Target, an AAA domain-containing protein from Intrasporangiaceae: MSDRGPDSDRGRLFLVTGTDPEQRRSLAAALARRIGRAVVIDGEALERLVRIGSLEPWTGTPTSAQLRDRLLRWSAALAVAETHQLEGWDAVLVEDALGERLEDLLDLVDPEPVHLVVIAAGVDPSTPRWGLWVDEPTPANEAAEAAEPDTMAEVDTVAELDAMAESVLARLDEALVVTADPT

Starting design, a 92-residue minibinder: SPGLKILIRFLKFVLRQIRRGSDSEEQKRIAKEENRKLTEIVRILGNREKAKKAFEEVLDETTAVVKEIKNEKLKRESLDYVDDIAEQLKKL

Computed backbone of the complex, before any changes:
Amino acid sequence: MSDRGPDSDRGRLFLVTGTDPEQRRSLAAALARRIGRAVVIDGEALERLVRIGSLEPWTGTPTSAQLRDRLLRWSAALAVAETHQLEGWDAVLVEDALGERLEDLLDLVDPEPVHLVVIAAGVDPSTPRWGLWVDEPTPANEAAEAAEPDTMAEVDTVAELDAMAESVLARLDEALVVTADPT
Amino acid sequence: SPGLKILIRFLKFVLRQIRRGSDSEEQKRIAKEENRKLTEIVRILGNREKAKKAFEEVLDETTAVVKEIKNEKLKRESLDYVDDIAEQLKKL
Repeated sequence: MSDRGPDSDRGRLFLVTGTDPEQRRSLAAALARRIGRAVVIDGEALERLVRIGSLEPWTGTPTSAQLRDRLLRWSAALAVAETHQLEGWDAVLVEDALGERLEDLLDLVDPEPVHLVVIAAGVDPSTPRWGLWVDEPTPANEAAEAAEPDTMAEVDTVAELDAMAESVLARLDEALVVTADPT
Repeated sequence: SPGLKILIRFLKFVLRQIRRGSDSEEQKRIAKEENRKLTEIVRILGNREKAKKAFEEVLDETTAVVKEIKNEKLKRESLDYVDDIAEQLKKL
């Protein structure tokens, strides 16, 4: 009978990524709903915060200013996550980082454990496989836009997202990334 | 310190670019070791002066490696990065 109550119950950190923004947002929302005490932190929403001098996204080698701008955005997202985690909320971070950019982001969170979920659709097959990789869900807005009531592919989008979130939560050990050694 | 933490992240990025782009296996090995040193500095951020001093040592060592890079594009980009980090560090 040594139940100690909550001494320090830091919430978990999840990272949901993939190539399609609607898919990663939808899965993150489904995860948060199933967890209950969770916050979704949409990195793209943070980027849309207006800052004078904000720089456009880049695909090649960044300038120093571009890199500082991205690192500031990621650091701000992680600060929001930590604020909630310290109060016992799980934080579900949504970012577009894949491949080398994912490695950069994982270096930022090191040494904190991260439950990494990657939506596999459209991702280069040669990409190193860290975390838990899942098949793409059909996003609710994509199904609605199909506007074809007889198409079977659109009918169970919500159920697919719920099932995927349940599967992720059942397989958290597979999602866990503890160290970001970038070898 | 939030400022130092961001500079640590910036320098980790530089070291990753060296590991990815250098033609020298010795430079890649050094970059990997310097990255490990940065991870250890994160663990002592509560001691601001010790953390800042340790970071300055890693920054100096990284700069020395960058000056020896043969690939001119990588060298120029990395010099711009470490110079900027050094400038930002003066503000802390």

The site on the target has two chemically different parts. One helix presents L67, L71 and L72, along with S64 and R68, just after a loop containing P62. Another carries an acidic strip of E100, E103, D104 and D107, followed by L108 and the loop residue D110. The binder lays helix 1 across both parts, with support from helices 2 and 4.

All structures and binding outcomes here are computed, and none has been measured. Each variant is compared with the baseline, meaning the best design so far.

E34→Q removes a charge from a residue on binder helix 2 that has no stable contact with the target. The predicted effect on binding is negligible. Q34 makes no lasting contact either, so this charge probably matters little to the interface.

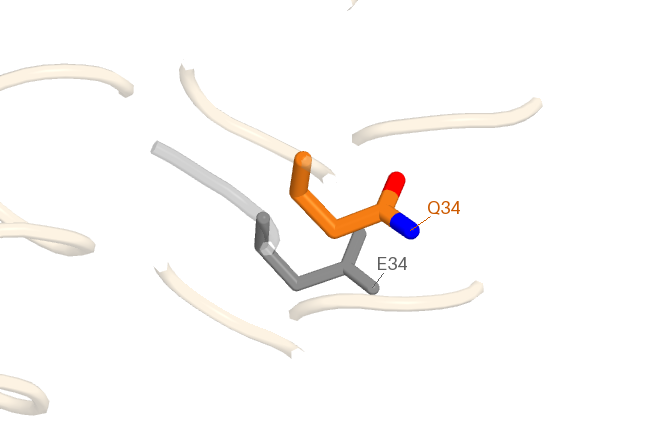
Binder substitution E34→Q, with the old side chain in gray and the new one in orange; target residues are blue in close-ups, but none is near enough to draw here. The close-ups each come from a single predicted structure, whose polar contacts are dashed; the text follows the consensus of the predictions, so the two can differ.

N35→Y enlarges a binder helix 2 residue that only grazes target D107. Of the two designs, the baseline is the better predicted binder. The variant cannot be placed reliably on the target, possibly because there is too little room for an aromatic ring.

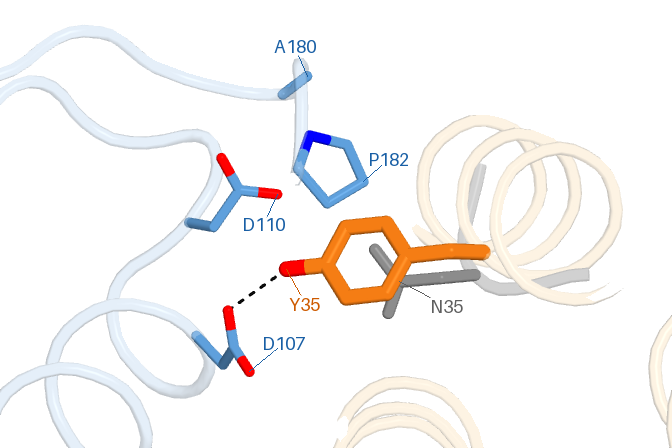
Binder N35→Y with target D107, D110, A180 and P182.

R16→Y replaces a binder helix 1 arginine that forms salt bridges with target E103, D104 and D107. Predicted affinity is compromised. No trustworthy bound arrangement emerges, so I can only infer that a bulky, rigid ring fits poorly against the acidic strip.

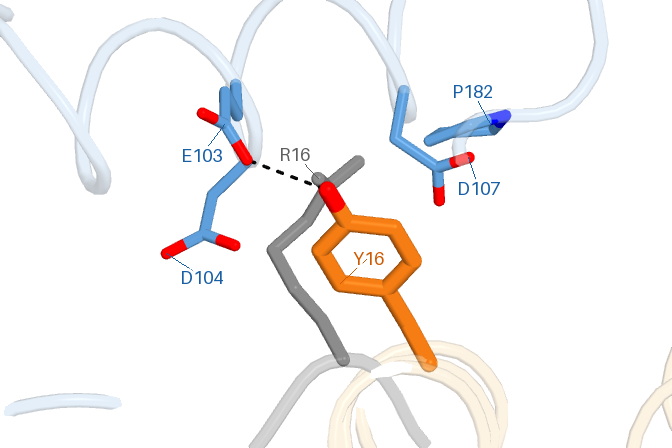
Binder R16→Y with target E103, D104, D107 and P182.

K32→N shortens a binder helix 2 lysine that rests against target T183. The modelled strength of binding holds. N32 loses that contact, while binder R36 picks up packing and a backbone hydrogen bond at target P182, perhaps a minor rearrangement at the rim.

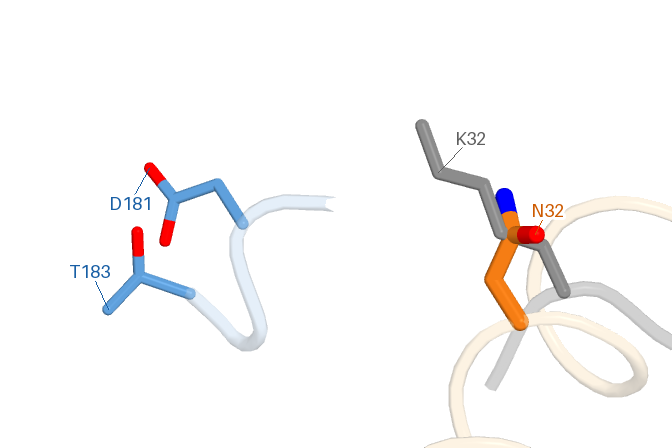
Binder K32→N with target D181 and T183.

K32→Q puts a longer amide in place of the same lysine beside target T183. It has no appreciable effect on predicted binding. Q32 also lets go of the target, which suggests that the lysine's contact is dispensable.

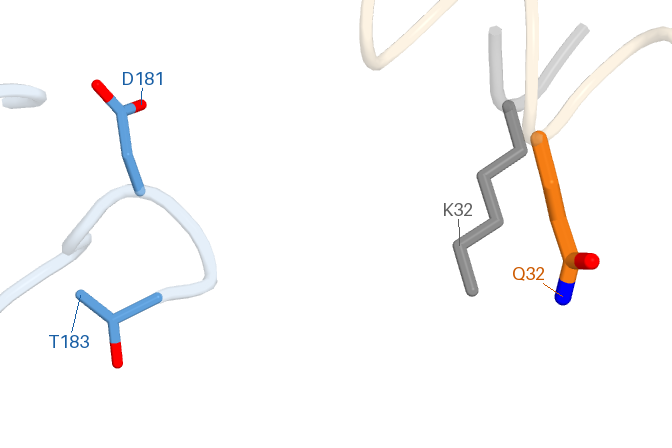
Binder K32→Q with target D181 and T183.

N35→I swaps the binder asparagine near target D107 for a branched hydrophobe. Neither this variant nor the baseline is predicted to bind better. I35 finds no steady partner. Elsewhere, binder V42 meets target P111 while binder F10 and D84 lose their packing against target S64, changes that may balance out.

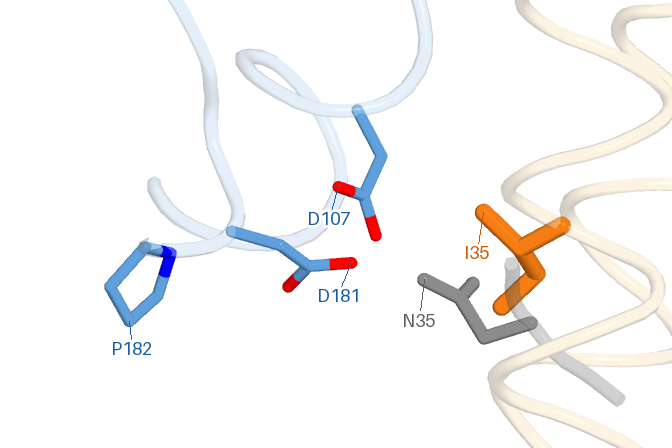
Binder N35→I with target D107, D181 and P182.

I6→A trims a binder helix 1 residue that lightly brushes target L72 and S75. Computed affinity is essentially unaltered. A6 makes no consistent contact, and in this baseline the isoleucine probably has little packing to lose.

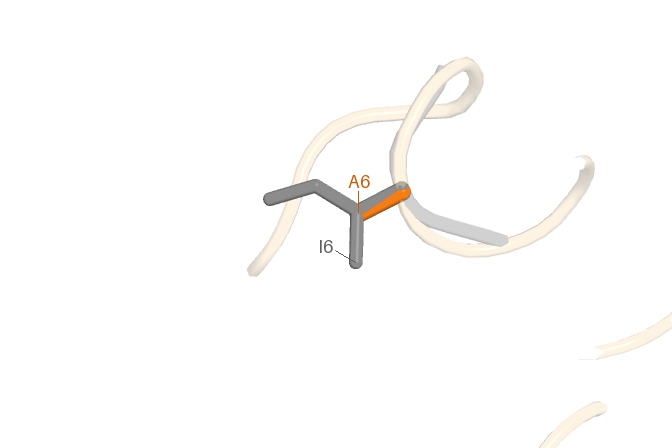
Binder I6→A, with the old binder laid onto the new pose and no target residue close enough to draw.

R16→S cuts back the binder arginine paired with target E103, D104 and D107. Predicted binding strength persists. S16 only skims target D104, and binder N35 gains a hydrogen bond to target D107. Since the salt bridges can go without a clear penalty, the trouble with tyrosine here is more likely its shape than the missing charge.

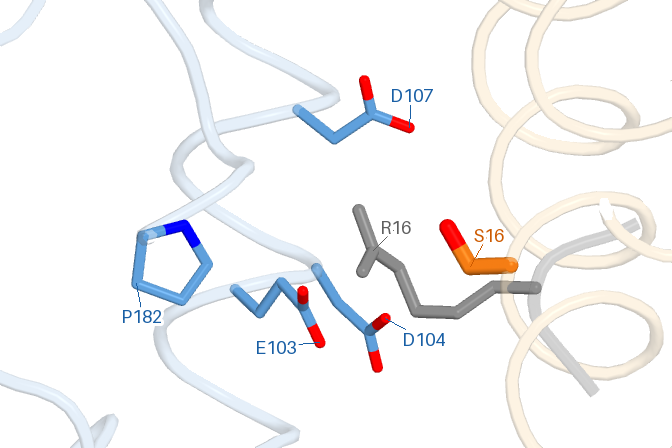
Binder R16→S with target E103, D104, D107 and P182.

N35→T places a small, branched polar residue at the binder position bordering target D107. The substitution is predicted to be neutral. T35 has no persistent target contact. This position appears to accept modest side chains, polar or not, more readily than a large ring. The starting design is still the baseline.

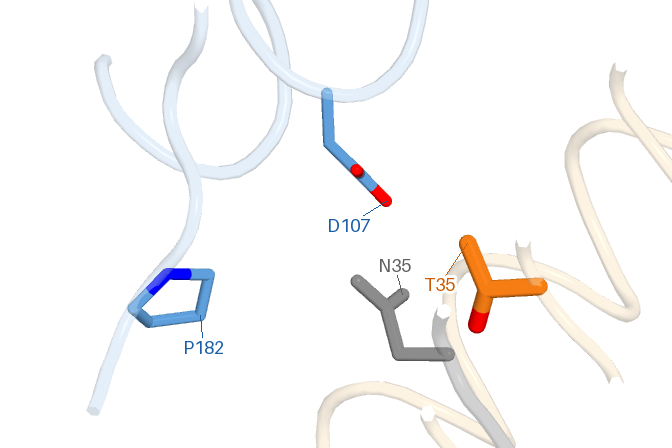
Binder N35→T with target D107 and P182.

F13→H changes a binder helix 1 ring that lies against target P62, L67 and D104. Of the two designs, the variant is by far the better predicted binder, and it becomes the baseline. H13 keeps the contact with target L67 while packing against and hydrogen bonding to target E100 and D104. Binder I6 also settles onto target L71 and L72.

The likely reason is that position 13 sits where the hydrophobic patch meets the acidic strip. Phenylalanine can cover a carboxylate but offers it no conventional hydrogen bond, whereas histidine supplies both a flat packing surface and a donor.

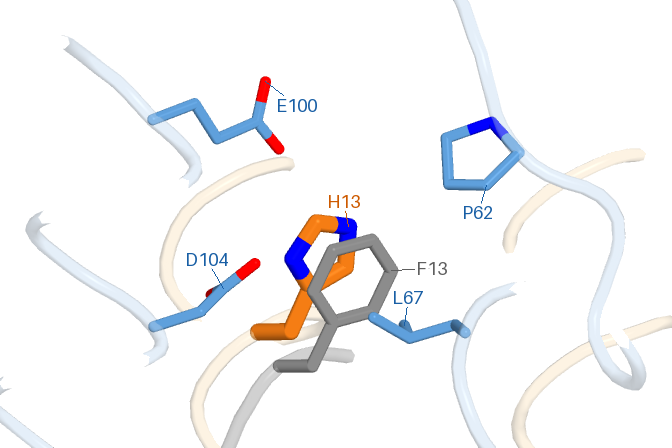
Binder F13→H with target P62, L67, E100 and D104.

L92→R, made with H13 in place, puts a charged side chain on the binder's last residue, which has no regular target contact. Predicted affinity is severely compromised. R92 does not engage the target either, so the contacts do not explain the result. One possibility is that the leucine helps the binder's own helices pack.

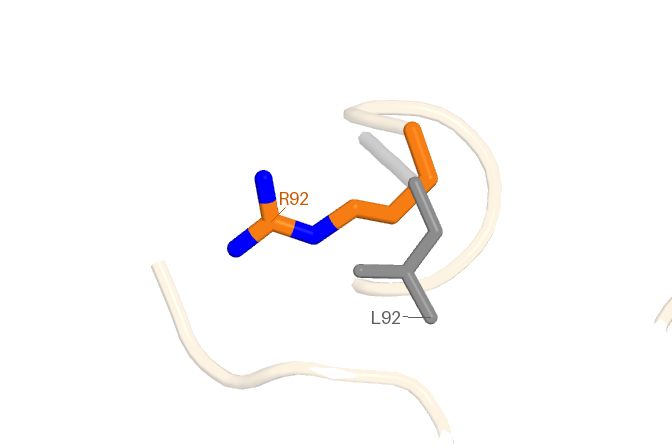
Binder L92→R, with no target residue near enough to draw.

Q88→W puts a large ring on binder helix 4, where glutamine leans on target R68. The expected strength of binding shrinks. W88 touches both R68 and L72 of the target, while binder H13 loses its hold on target E100. The indole may nudge the binder into a less favorable fit, though the cause is uncertain. Covering more target surface does not by itself improve a design.

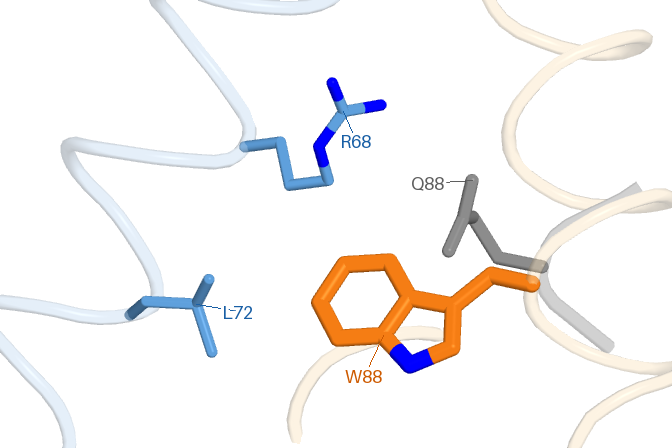
Binder Q88→W with target R68 and L72.

R20→K exchanges one positive residue for another on binder helix 1, at a salt bridge with target E103. No real effect on binding is predicted, and the baseline keeps its arginine. K20 preserves the salt bridge. Binder H13 loses its hydrogen bond to target E100, suggesting that this bond is not essential.

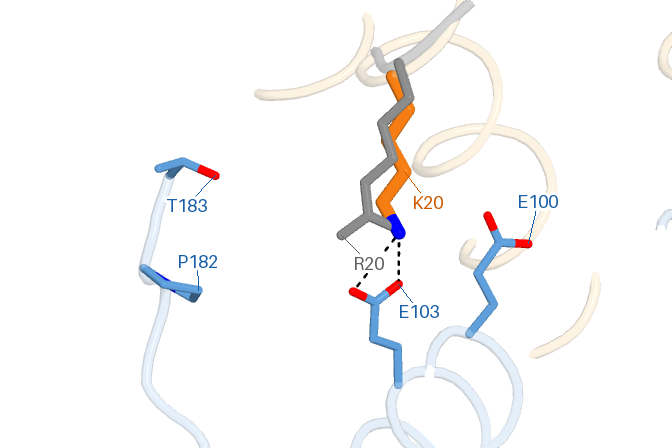
Binder R20→K with target E100, E103, P182 and T183.

K5→I replaces a lysine near the start of binder helix 1 that has no settled target contact. Between the two, the baseline is predicted to be much the better binder. The variant yields no dependable pose, and the baseline's contacts offer no explanation. An exposed hydrophobe might disturb how this end of the helix docks.

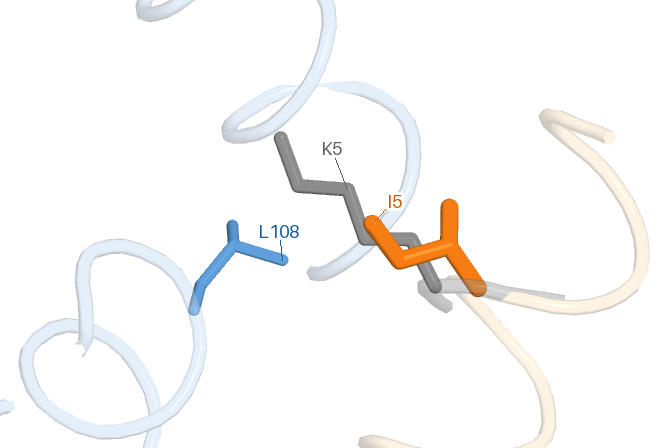
Binder K5→I with target L108.

F10→V shrinks a binder helix 1 residue that contacts target S64, L67, R68 and L71. Predicted affinity improves, so V10 joins H13 in the baseline. The valine reaches only target L67 and R68, but other binder residues gain packing: I6 on target R68, R9 on target L71 and Y81 on target T63. A smaller side chain plausibly lets the surrounding surfaces fit together better.

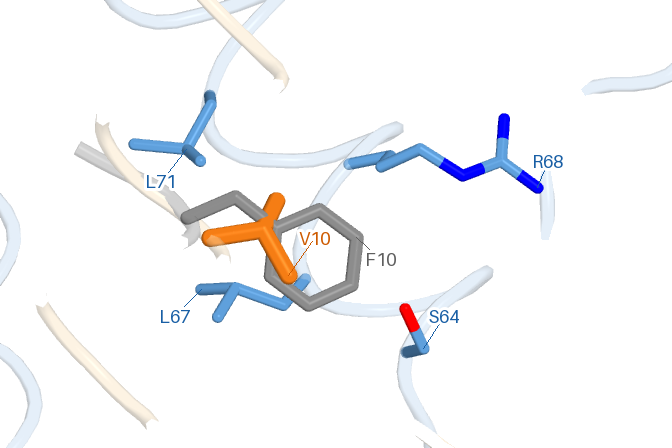
Binder F10→V with target S64, L67, R68 and L71.

R9→V replaces a binder helix 1 arginine that lies along target L71, D107 and L108 and hydrogen bonds to the D107 backbone. The computed strength of binding grows substantially, and V9 is carried forward too. The valine keeps those packing partners and adds target D104. Binder K5 now rests on target L108 and hydrogen bonds to the backbone of target L108 and D110.

Despite the acids nearby, position 9 seems mainly to face a hydrophobic spot between the target's leucines. A compact nonpolar residue could fill it without burying a charge, while leaving K5 room to approach.

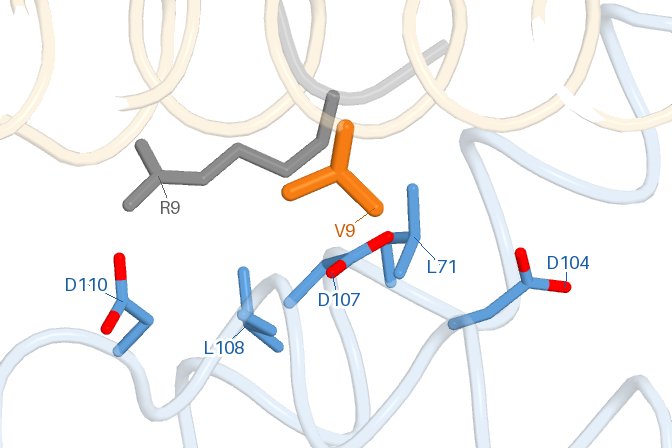
Binder R9→V with target L71, D104, D107, L108 and D110.

V9→E introduces an acid where that binder valine nestles among target L71, D104, D107 and L108. The prediction for binding is unfavorable, so valine stays. E9 retains much of the packing but brings its negative charge close to target D107, and binder K5 loses part of its grip. Repulsion and the cost of partly burying a carboxylate are the likely causes.

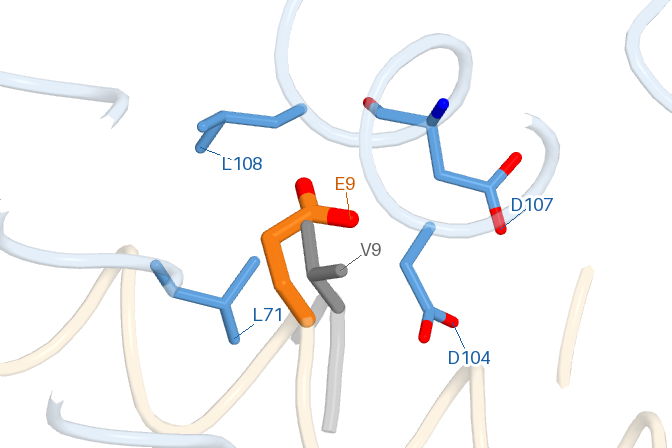
Binder V9→E with target L71, D104, D107 and L108.

R20→K, now on the baseline with V9 and V10, again replaces the binder arginine paired with target E103. Neither design has a clear lead in predicted binding, and R20 remains. K20 forms salt bridges with target E100 and E103, but an extra ion pair probably adds little where water can compete for the charges.

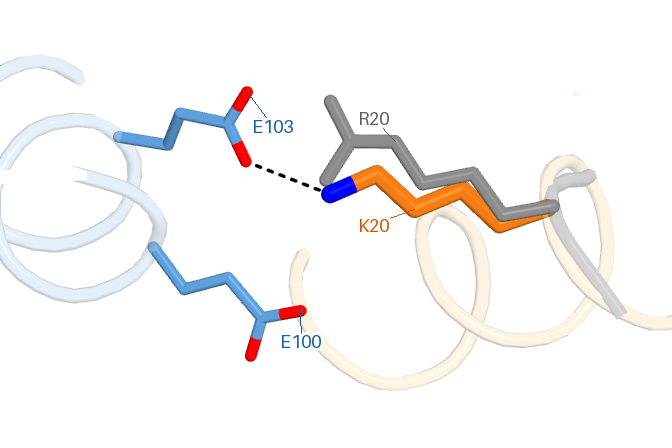
Binder R20→K with target E100 and E103.

The best design overall carries R9→V, F10→V and F13→H. Its interface is confidently modelled, and it is predicted to bind far better than the starting design.

Final sequence: SPGLKILIVVLKHVLRQIRRGSDSEEQKRIAKEENRKLTEIVRILGNREKAKKAFEEVLDETTAVVKEIKNEKLKRESLDYVDDIAEQLKKL

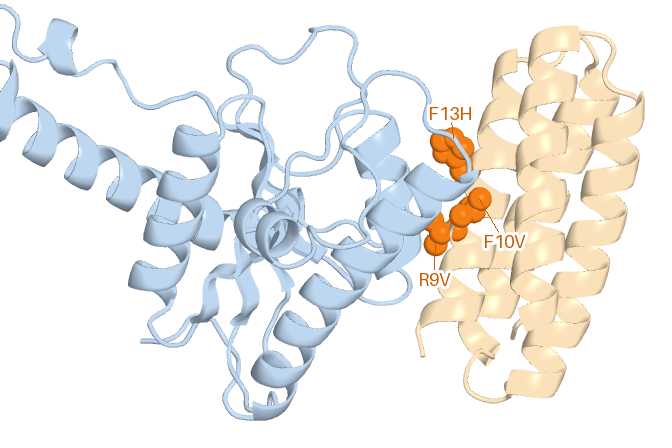
The whole final complex, with the target in pale blue, the binder in pale orange and the side chains that differ from the start as orange spheres.

For this target, the predictions favor an interface carried by binder helix 1, with compact hydrophobes against the leucines. Binder V9 sits by target L71 and L108, V10 by target L67, and I6 by target L71 and L72. At binder position 13 they favor histidine, which can pack against target L67 while hydrogen bonding to target D104. Lysine is worth keeping at position 5, where it reaches the target backbone at L108 and D110.

Polar contacts surround this core. Binder K12, R16 and R20 face the target's acids, although serine at 16 is tolerated in the starting design and lysine serves equally at 20. On helix 2, binder N35 and T39 hydrogen bond to target D181, and binder R43 pairs with target D110. On helix 4, binder Y81, D84 and Q88 cover the target from P62 to R68.

The predictions argue against phenylalanine at binder positions 10 and 13, large rings at 16, 35 and 88, and a charge of either sign at 9. They also disfavor isoleucine at 5 and arginine at 92, so a residue with no apparent target contact should not be assumed free to change.